# Recognizing a helical face of D-allulose-6-phosphate 3-epimerase

An exposed helix offers a binder little to enclose. At this site on Escherichia coli D-allulose-6-phosphate 3-epimerase, a narrow nonpolar strip runs among glutamates and an arginine. A partner has to cover the strip while accommodating charges that water already solvates well.

Target sequence: MKISPSLMCMDLLKFKEQIEFIDSHADYFHIDIMDGHFVPNLTLSPFFVSQVKKLATKPLDCHLMVTRPQDYIAQLARAGADFITLHPETINGQAFRLIDEIRRHDMKVGLILNPETPVEAMKYYIHKADKITVMTVDPGFAGQPFIPEMLDKLAELKAWREREGLEYEIEVDGSCNQATYEKLMAAGADVFIVGTSGLFNHAENIDEAWRIMTAQILAAKSEVQPHAKTA

Starting minibinder, 65 residues: MTIQEALDLAEEEAGSKDAKVVGRDKDDPTRFIVYNPIYDEDGNPDYDVVVNVRDGKPTVYIYKL

The two are predicted to dock like this:
Amino acid sequence: MKISPSLMCMDLLKFKEQIEFIDSHADYFHIDIMDGHFVPNLTLSPFFVSQVKKLATKPLDCHLMVTRPQDYIAQLARAGADFITLHPETINGQAFRLIDEIRRHDMKVGLILNPETPVEAMKYYIHKADKITVMTVDPGFAGQPFIPEMLDKLAELKAWREREGLEYEIEVDGSCNQATYEKLMAAGADVFIVGTSGLFNHAENIDEAWRIMTAQILAAKSEVQPHAKTA
Amino acid sequence: MTIQEALDLAEEEAGSKDAKVVGRDKDDPTRFIVYNPIYDEDGNPDYDVVVNVRDGKPTVYIYKL
């Protein structure tokens, strides 16, 4: 199981300490960029990405919750992004050229689905994705309930990848924690985005928080394969 | 197995008294996770003991950091 900590949930008073720890232990950094229009919130920016890049060697995944993703690709490339993750909901009529632009900057392509958006919305460019993210909570507010119908969407993406001979990773954004890990793994998740409930709130020290999270993930992994351990 | 029995087991495996509950199922009291962090003589993280209890049955993991 791969882990992508959500940096909007980190303790900014401990920026250097937490970025360096995450860089040593995680697989990705998840950086939410919001414009106040796609969602009614503002979070992180290309400037923030440039500051993380001073410390990070692991891939920076920039999630564009913005109405005009075309305005961000070049500036995020300059800031040091490694992935640009696009919403099908905002790339209508320009998906192929935005994907080509991301590739021209030597960045990887992510696609992310809001809960109500079907996999079919990206049917003609899904094969161009390196990683696909399912949102399992309604975006915009902390503490949103887990949407169990999204387990079916994860299974659909797993089946699609197998049927078409594709290689994208399947990622989950929303309520990745001890209550959901088992269900998400069983449905086909490869990558967890972990935020407040999945990582940062377990302890004040990020090292202890990480070890608690790892214990919970290990327990969930054992339940997904209950008979694989009998020799 | 009770929570206290699982805490005792995690502490016996490691020789540390820092075991705690790190996961519970609020709808099923027979499902929980106990964790005991172990540090080396220099105070660095060394390994963890994890006791995963399902249907009252423990499985013990010792994994190196």
């Amino acid at each position: 199981m791969k882990i992508s900590p959500s940096l909007m949930c980190m303790d900014l008073l401990k920026f250097k300490e937490q970025i360096e720890f995450i860089d040593s232990h995680a697989d990705y950094f998840h950086i939410d960029i919001m414009d106040g229009h796609f969602v009614p919130n503002l979070t992180l920016s290309p400037f923030f990405v440039s500051q993380v890049k001073k410390l990070a060697t692991k891939p920076l995944d920039c999630h564009l919750m913005v109405t005009r993703p075309q305005d961000y690709i070049a500036q995020l490339a300059r800031a040091g992004a490694d992935f640009i993750t696009l919403h099908p909901e905002t790339i209508n009529g320009q998906a192929f050229r935005l994907i080509d632009e991301i590739r021209r900057h030597d960045m990887k392509v992510g696609l992310i689905l809001n809960p109500e958006t079907p996999v079919e919305a990206m049917k003609y460019y899904i094969h161009k994705a390196d990683k696909i993210t399912v949102m399992t909570v309604d975006p915009g507010f902390a503490g949103q309930p887990f949407i169990p119908e999204m387990l079916d969407k994860l299974a659909e993406l797993k089946a699609w990848r197998e049927r078409e001979g594709l290689e994208y990773e399947i990622e989950v954004d929303g309520s990745c924690n001890q209550a959901t890990y088992e269900k998400l793994m069983a449905a086909g998740a490869d990558v967890f985005i972990v935020g407040t409930s999945g990582l940062f709130n377990h302890a004040e020290n990020i090292d202890e928080a990480w070890r608690i999270m790892t214990a919970q993930i290990l327990a969930a992994k054992s339940e997904v394969q209950p008979h694989a351990k009998t020799a | 197995m009770t929570i206290q029995e699982a805490l005792d087991l995690a502490e016996e495996e490691a020789g540390s008294k820092d075991a705690k509950v790190v996961g519970r199922d609020k709808d099923d009291p027979t499902r929980f996770i106990v964790y005991n962090p172990i540090y080396d003589e220099d105070g660095n993280p060394d390994y963890d003991v994890v006791v995963n209890v399902r249907d009252g049955k423990p499985t013990v993991y010792i994994y190196k950091l």

Nothing was measured in a laboratory: structures and outcomes alike were computed.

The starting binder laid four strands across the helix. Its V22, I33, Y35, V50, Y61 and Y63 covered the strip formed by target I212, A215, L218 and A219. Around them, binder K20, R31, D48 and R54 formed salt bridges with target E208, E182, R211 and E223, respectively. Each design was made from, and compared with, the best so far, called the parent sequence.

## The alanines at the centre

With V50Y/L65Y, predicted binding weakened relative to the parent sequence. V50, on the binder's third strand, had rested against target A215 and L218, and terminal L65 against target R211. The variant could not be placed reliably, so its contacts were unknown. A tyrosine may have been too large for the valine's space, but neither change was tested alone, and both were dropped.

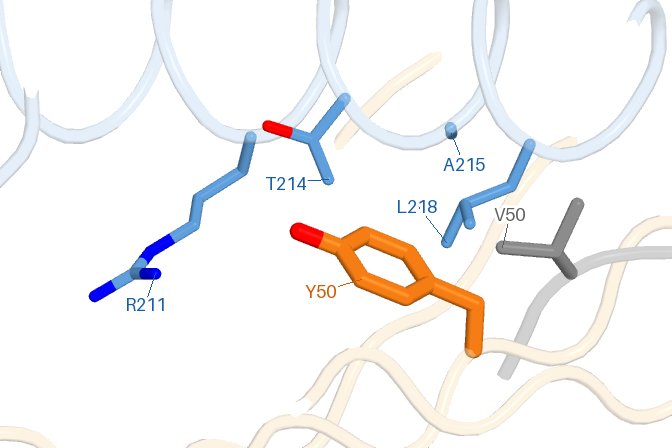
V50Y near target R211, T214, A215 and L218, with the old side chain gray, the new one orange and target residues blue. Throughout, dashed lines are the polar contacts of just the one model drawn; a bond that most other predictions lack is treated as absent in the text.

Swapping in I33M gave a binder predicted to be weaker. I33, on the second strand, had covered target A219, whereas no dependable arrangement emerged with methionine. A rigid, branched side chain plausibly fitted over this small methyl group better than a long, flexible one. Isoleucine stayed.

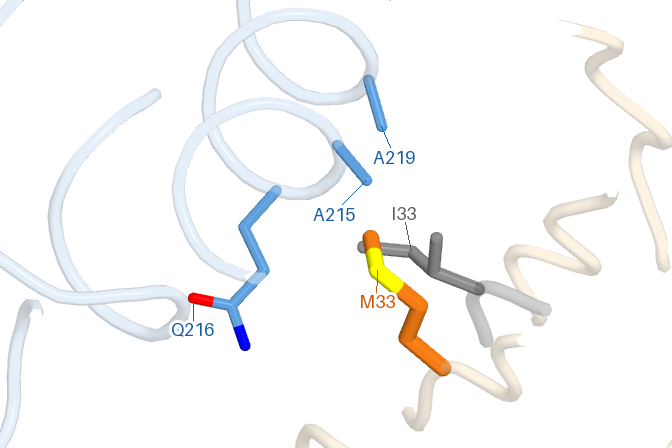
I33M beside target A215, Q216 and A219.

## The polar rim and its neighbours

The expected effect of V22E/G23K/P45I/D48L on affinity was detrimental. On the first strand, V22 had touched target I212 and made a backbone hydrogen bond with Q216, while binder G23 grazed target Q178. Loop residue P45 had brushed target D207 and R211, the partner of binder D48. The new contacts were uncertain. Placing a charge against I212 may have been costly, but the four changes could not be separated, and none was kept.

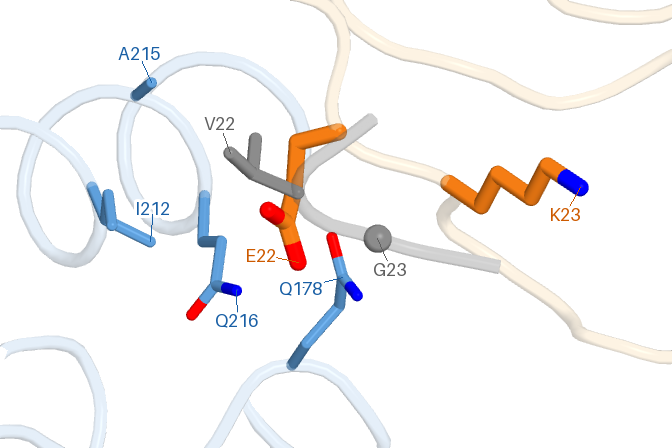
V22E/G23K with target Q178, I212, A215 and Q216.

Modelled binding declined with P37N/I38K/R54G/Y63F. On the second strand, P37 had lightly touched target R211, and I38 had made a backbone hydrogen bond to it. Binder R54 had paired with target E223, and fourth-strand Y63 had lain on target T214 and L218. No trustworthy complex resulted, and the parent sequence stood. Glycine cannot form a salt bridge and tends to loosen strands, making R54G one possible cause.

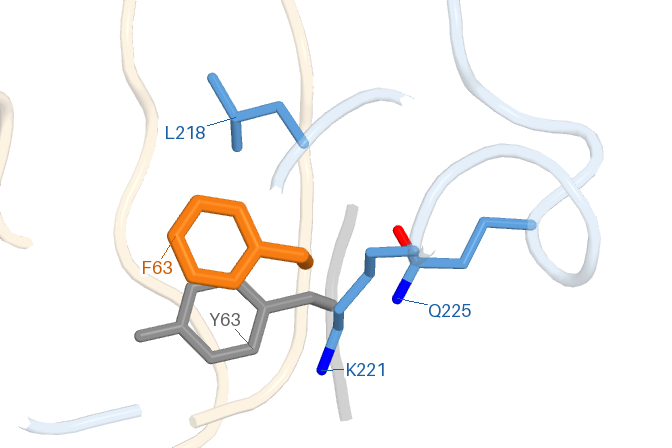
Y63F with target L218, K221 and Q225, the old binder superimposed on the new pose.

Introducing P45I/D48L/N52D/R54G left a weaker predicted binder, which was set aside. Binder P45 and D48 had faced target R211. Farther along the third strand, N52 had touched target A219 and hydrogen-bonded to E223, the partner of binder R54. The new geometry was unresolved, but adding an acid near E223 while removing a positive charge could have created repulsion.

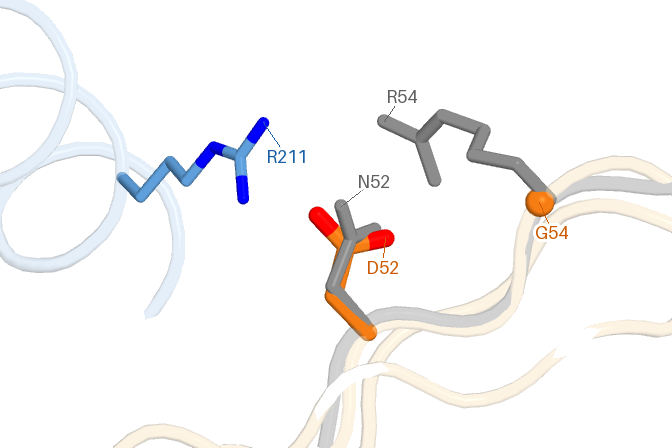
N52D/R54G with target R211, the old binder overlaid on the new pose.

The computed effect of R31K/Y63F was slightly beneficial, and this design became the parent sequence. Loop residue R31 had formed a salt bridge with target E182, which K31 scarcely reached. F63 kept the tyrosine's contacts with target T214 and L218, suggesting that the ring sufficed for packing. These contacts did not explain the gain.

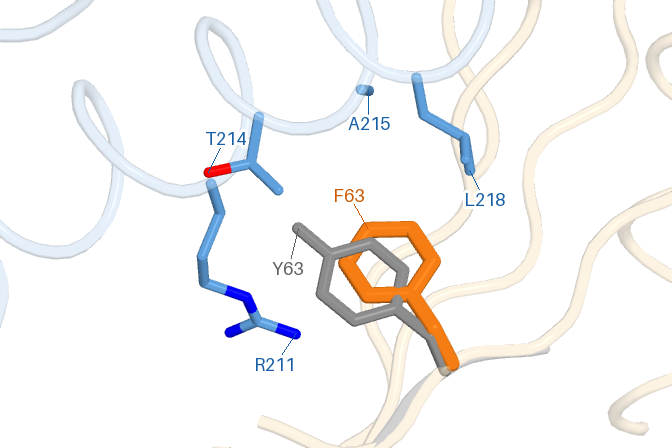
Y63F among target R211, T214, A215 and L218.

R24Y left predicted binding essentially unchanged and was not adopted. This first-strand position kept its backbone hydrogen bond with target Q178, an interaction that need not depend on the side chain. Elsewhere, binder Y39 gained a hydrogen bond to target E208, and binder T59 and V60 met target T230 and A231, while F63 lost touch with target L218.

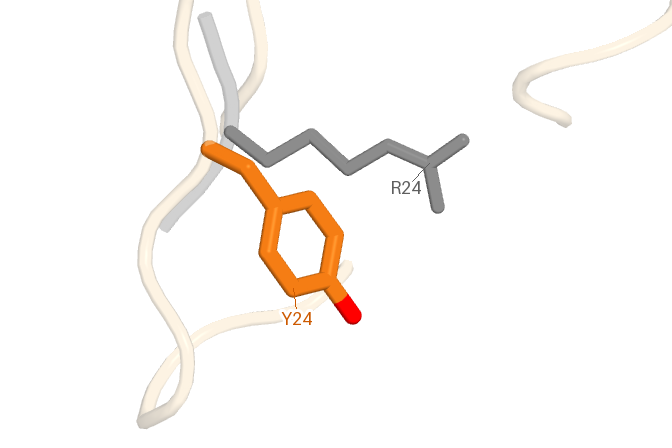
R24Y, with no target residue close enough to be drawn.

With N52G/R54K swapped in, the binder was predicted to be far weaker. In the parent sequence, N52 had touched target A219 and hydrogen-bonded to S222 and E223, while R54 bridged target E182 and E223. The variant had no well-defined placement and was discarded. Glycine lacks the amide, and lysine keeps the charge without arginine's broad hydrogen-bonding group, so either change could have disrupted this network.

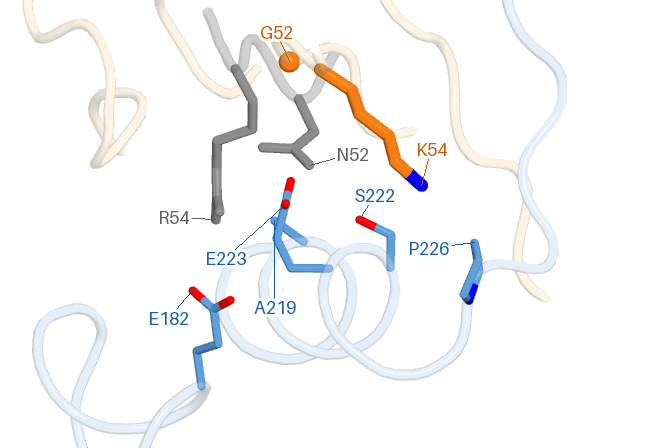
N52G/R54K with target E182, A219, S222, E223 and P226.

## Around target R211 and I212

V22I/P37Y/Y47M/D48Q was expected to harm affinity and was not carried forward. Binder V22 had sat against target I212, while P37 and third-strand Y47 skimmed target R211 and D48 paired with it. Their replacements could not be located with confidence. Extra bulk at position 22 or 37 may have disturbed the fit, although no single change could be blamed.

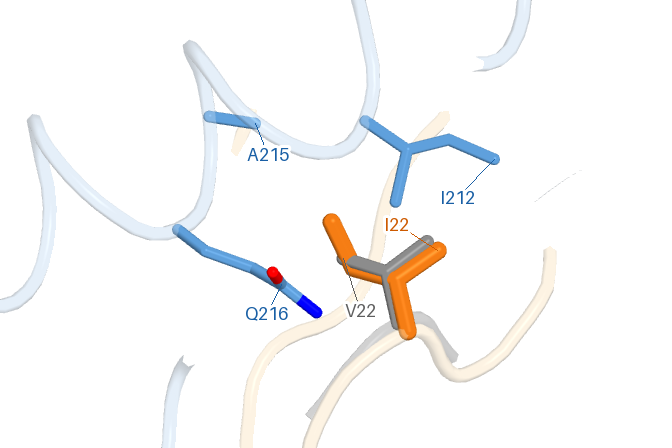
V22I beside target I212, A215 and Q216.

V22K weakened predicted binding greatly, so valine remained. Its packing against target I212 and backbone hydrogen bond with Q216 gave way to an uncertain arrangement. This isolated change suggested that a long, charged side chain suited the nonpolar contact poorly. A preference for a compact hydrophobe also fitted the earlier designs containing glutamate or isoleucine here.

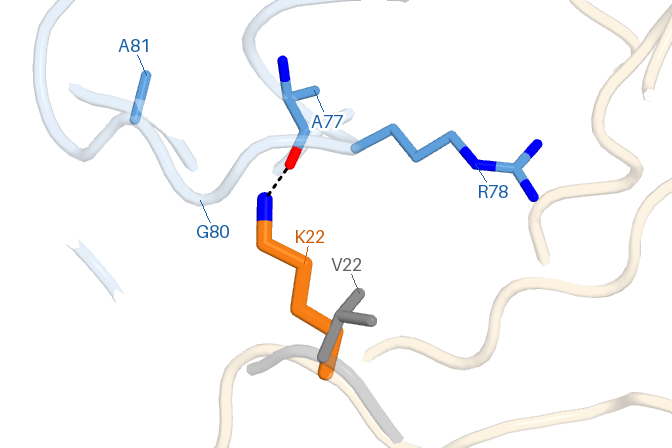
V22K with target A77, R78, G80 and A81, the old binder superimposed on the new pose.

## The flank from target R211 to E223

Restoring tyrosine through F63Y produced a slightly stronger predicted binder, the new parent sequence. F63 had contacted target T214 and L218, whereas Y63 contacted only T214, so packing did not account for the gain. The sequence now differed from the start only by R31K, which pointed to that change as the source of the earlier improvement.

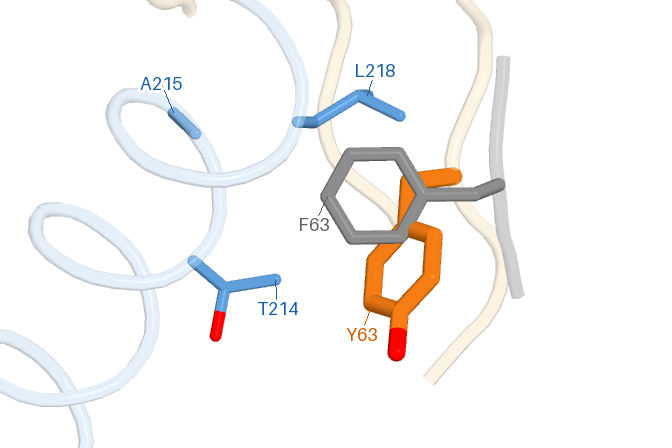
F63Y beside target T214, A215 and L218.

The predicted effect of P37W/R54N was strongly detrimental, and both changes were dropped. Binder P37 had made only glancing contact with target R211, while R54 had paired with target E182 and E223. No reliable new contacts could be assigned. Every design replacing R54 had fared worse, consistent with a need for arginine between these acids. However, each carried other changes, here a bulky tryptophan.

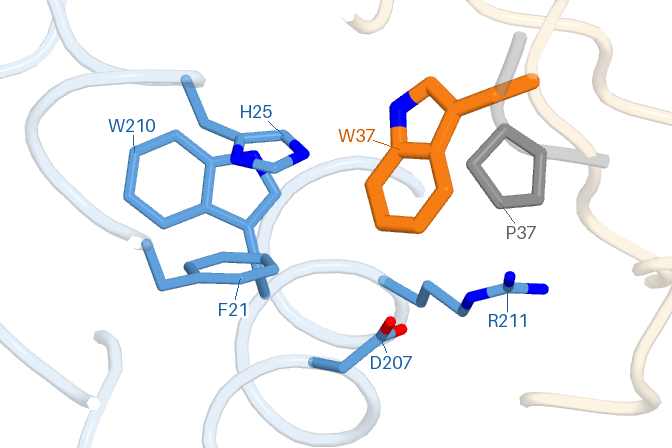
P37W with target F21, H25, D207, W210 and R211, the old binder overlaid on the new pose.

With N36S/D48L/T59I/Y61L, predicted binding improved greatly, and all four changes entered the parent sequence. Position 36, on the second strand, had no steady target contact before or after. L48 gave up the salt bridge but still lay against target R211, whose side chain has a nonpolar stretch. On the fourth strand, I59 came into slight contact with target S222 and E223. L61 stayed on target L218 and replaced tyrosine's hydrogen bond to S222 with packing.

Binder N52 also gained a hydrogen bond to the backbone of target A219, while binder I38 and Y47 lost their backbone hydrogen bonds with R211. Better nonpolar fit may have outweighed the lost polar contacts, though no change could be credited alone. D48L had appeared in two weaker designs, a reminder that a group's outcome need not describe each member.

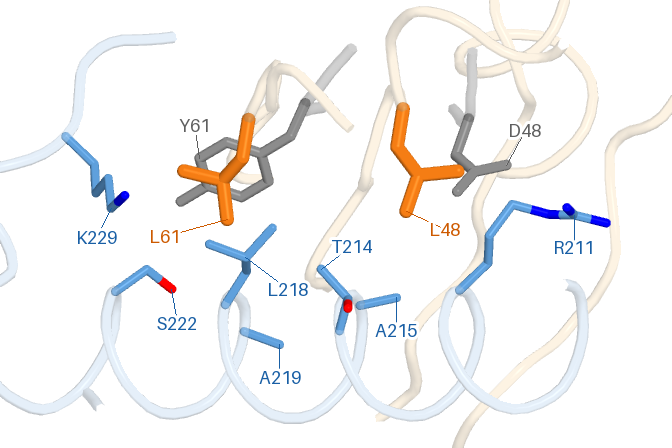
D48L/Y61L with target R211, T214, A215, L218, A219, S222 and K229.

Swapping in L65E gave a design predicted to bind much like the parent sequence, which was retained. Like leucine, the terminal glutamate lay against target R211. It added a salt bridge there but also approached target D207, so attraction and repulsion may have cancelled. Binder L48 and I59 gained contacts with target T214 and K229, respectively, while binder I33 and L61 lost theirs with target Q216 and S222.

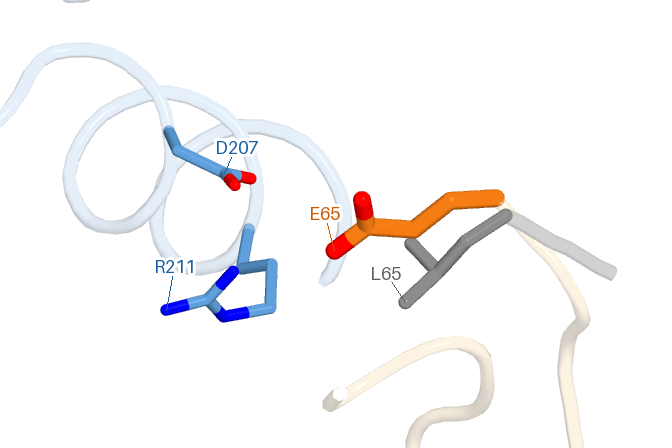
L65E with target D207 and R211.

## The whole interface

The best design carried R31K/N36S/D48L/T59I/Y61L. It was predicted to bind far better than the start, with moderate confidence in its modelled interface.

Final sequence: MTIQEALDLAEEEAGSKDAKVVGRDKDDPTKFIVYSPIYDEDGNPDYLVVVNVRDGKPIVLIYKL

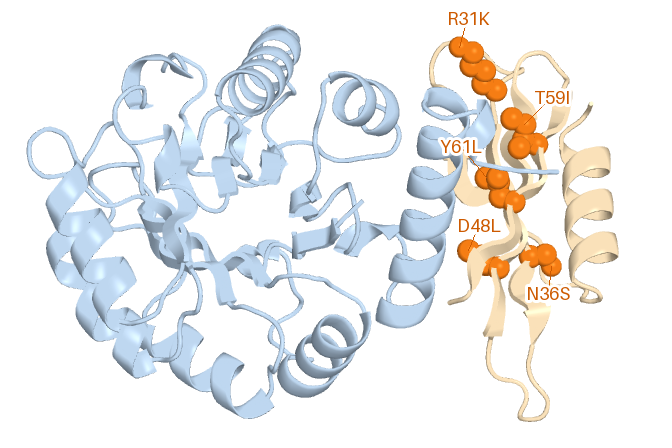
The final complex, with the target pale blue, the binder pale orange and side chains that differ from the start as orange spheres.

The predictions favored a sheet that covered the helix with branched nonpolar side chains: binder V22 on target I212, I33 on A219, V50 on A215, L48 on R211 and L61 on L218. Binder Y35 and Y63 completed this surface, although Y35 was never varied and tyrosine was only slightly preferred to phenylalanine at position 63.

At the rim, they favored keeping the amide of binder N52 beside target S222 and E223, and binder R54 between target E182 and E223, with lysine modestly preferred at position 31. The salt bridge from binder K20 to target E208 persisted untested, whereas those from positions 31 and 48 were dispensable. The clearest things to avoid were lysine at position 22 and methionine at 33. Combined changes also argued, less firmly, against a bulky ring at 50 and against replacing P37, N52 or R54.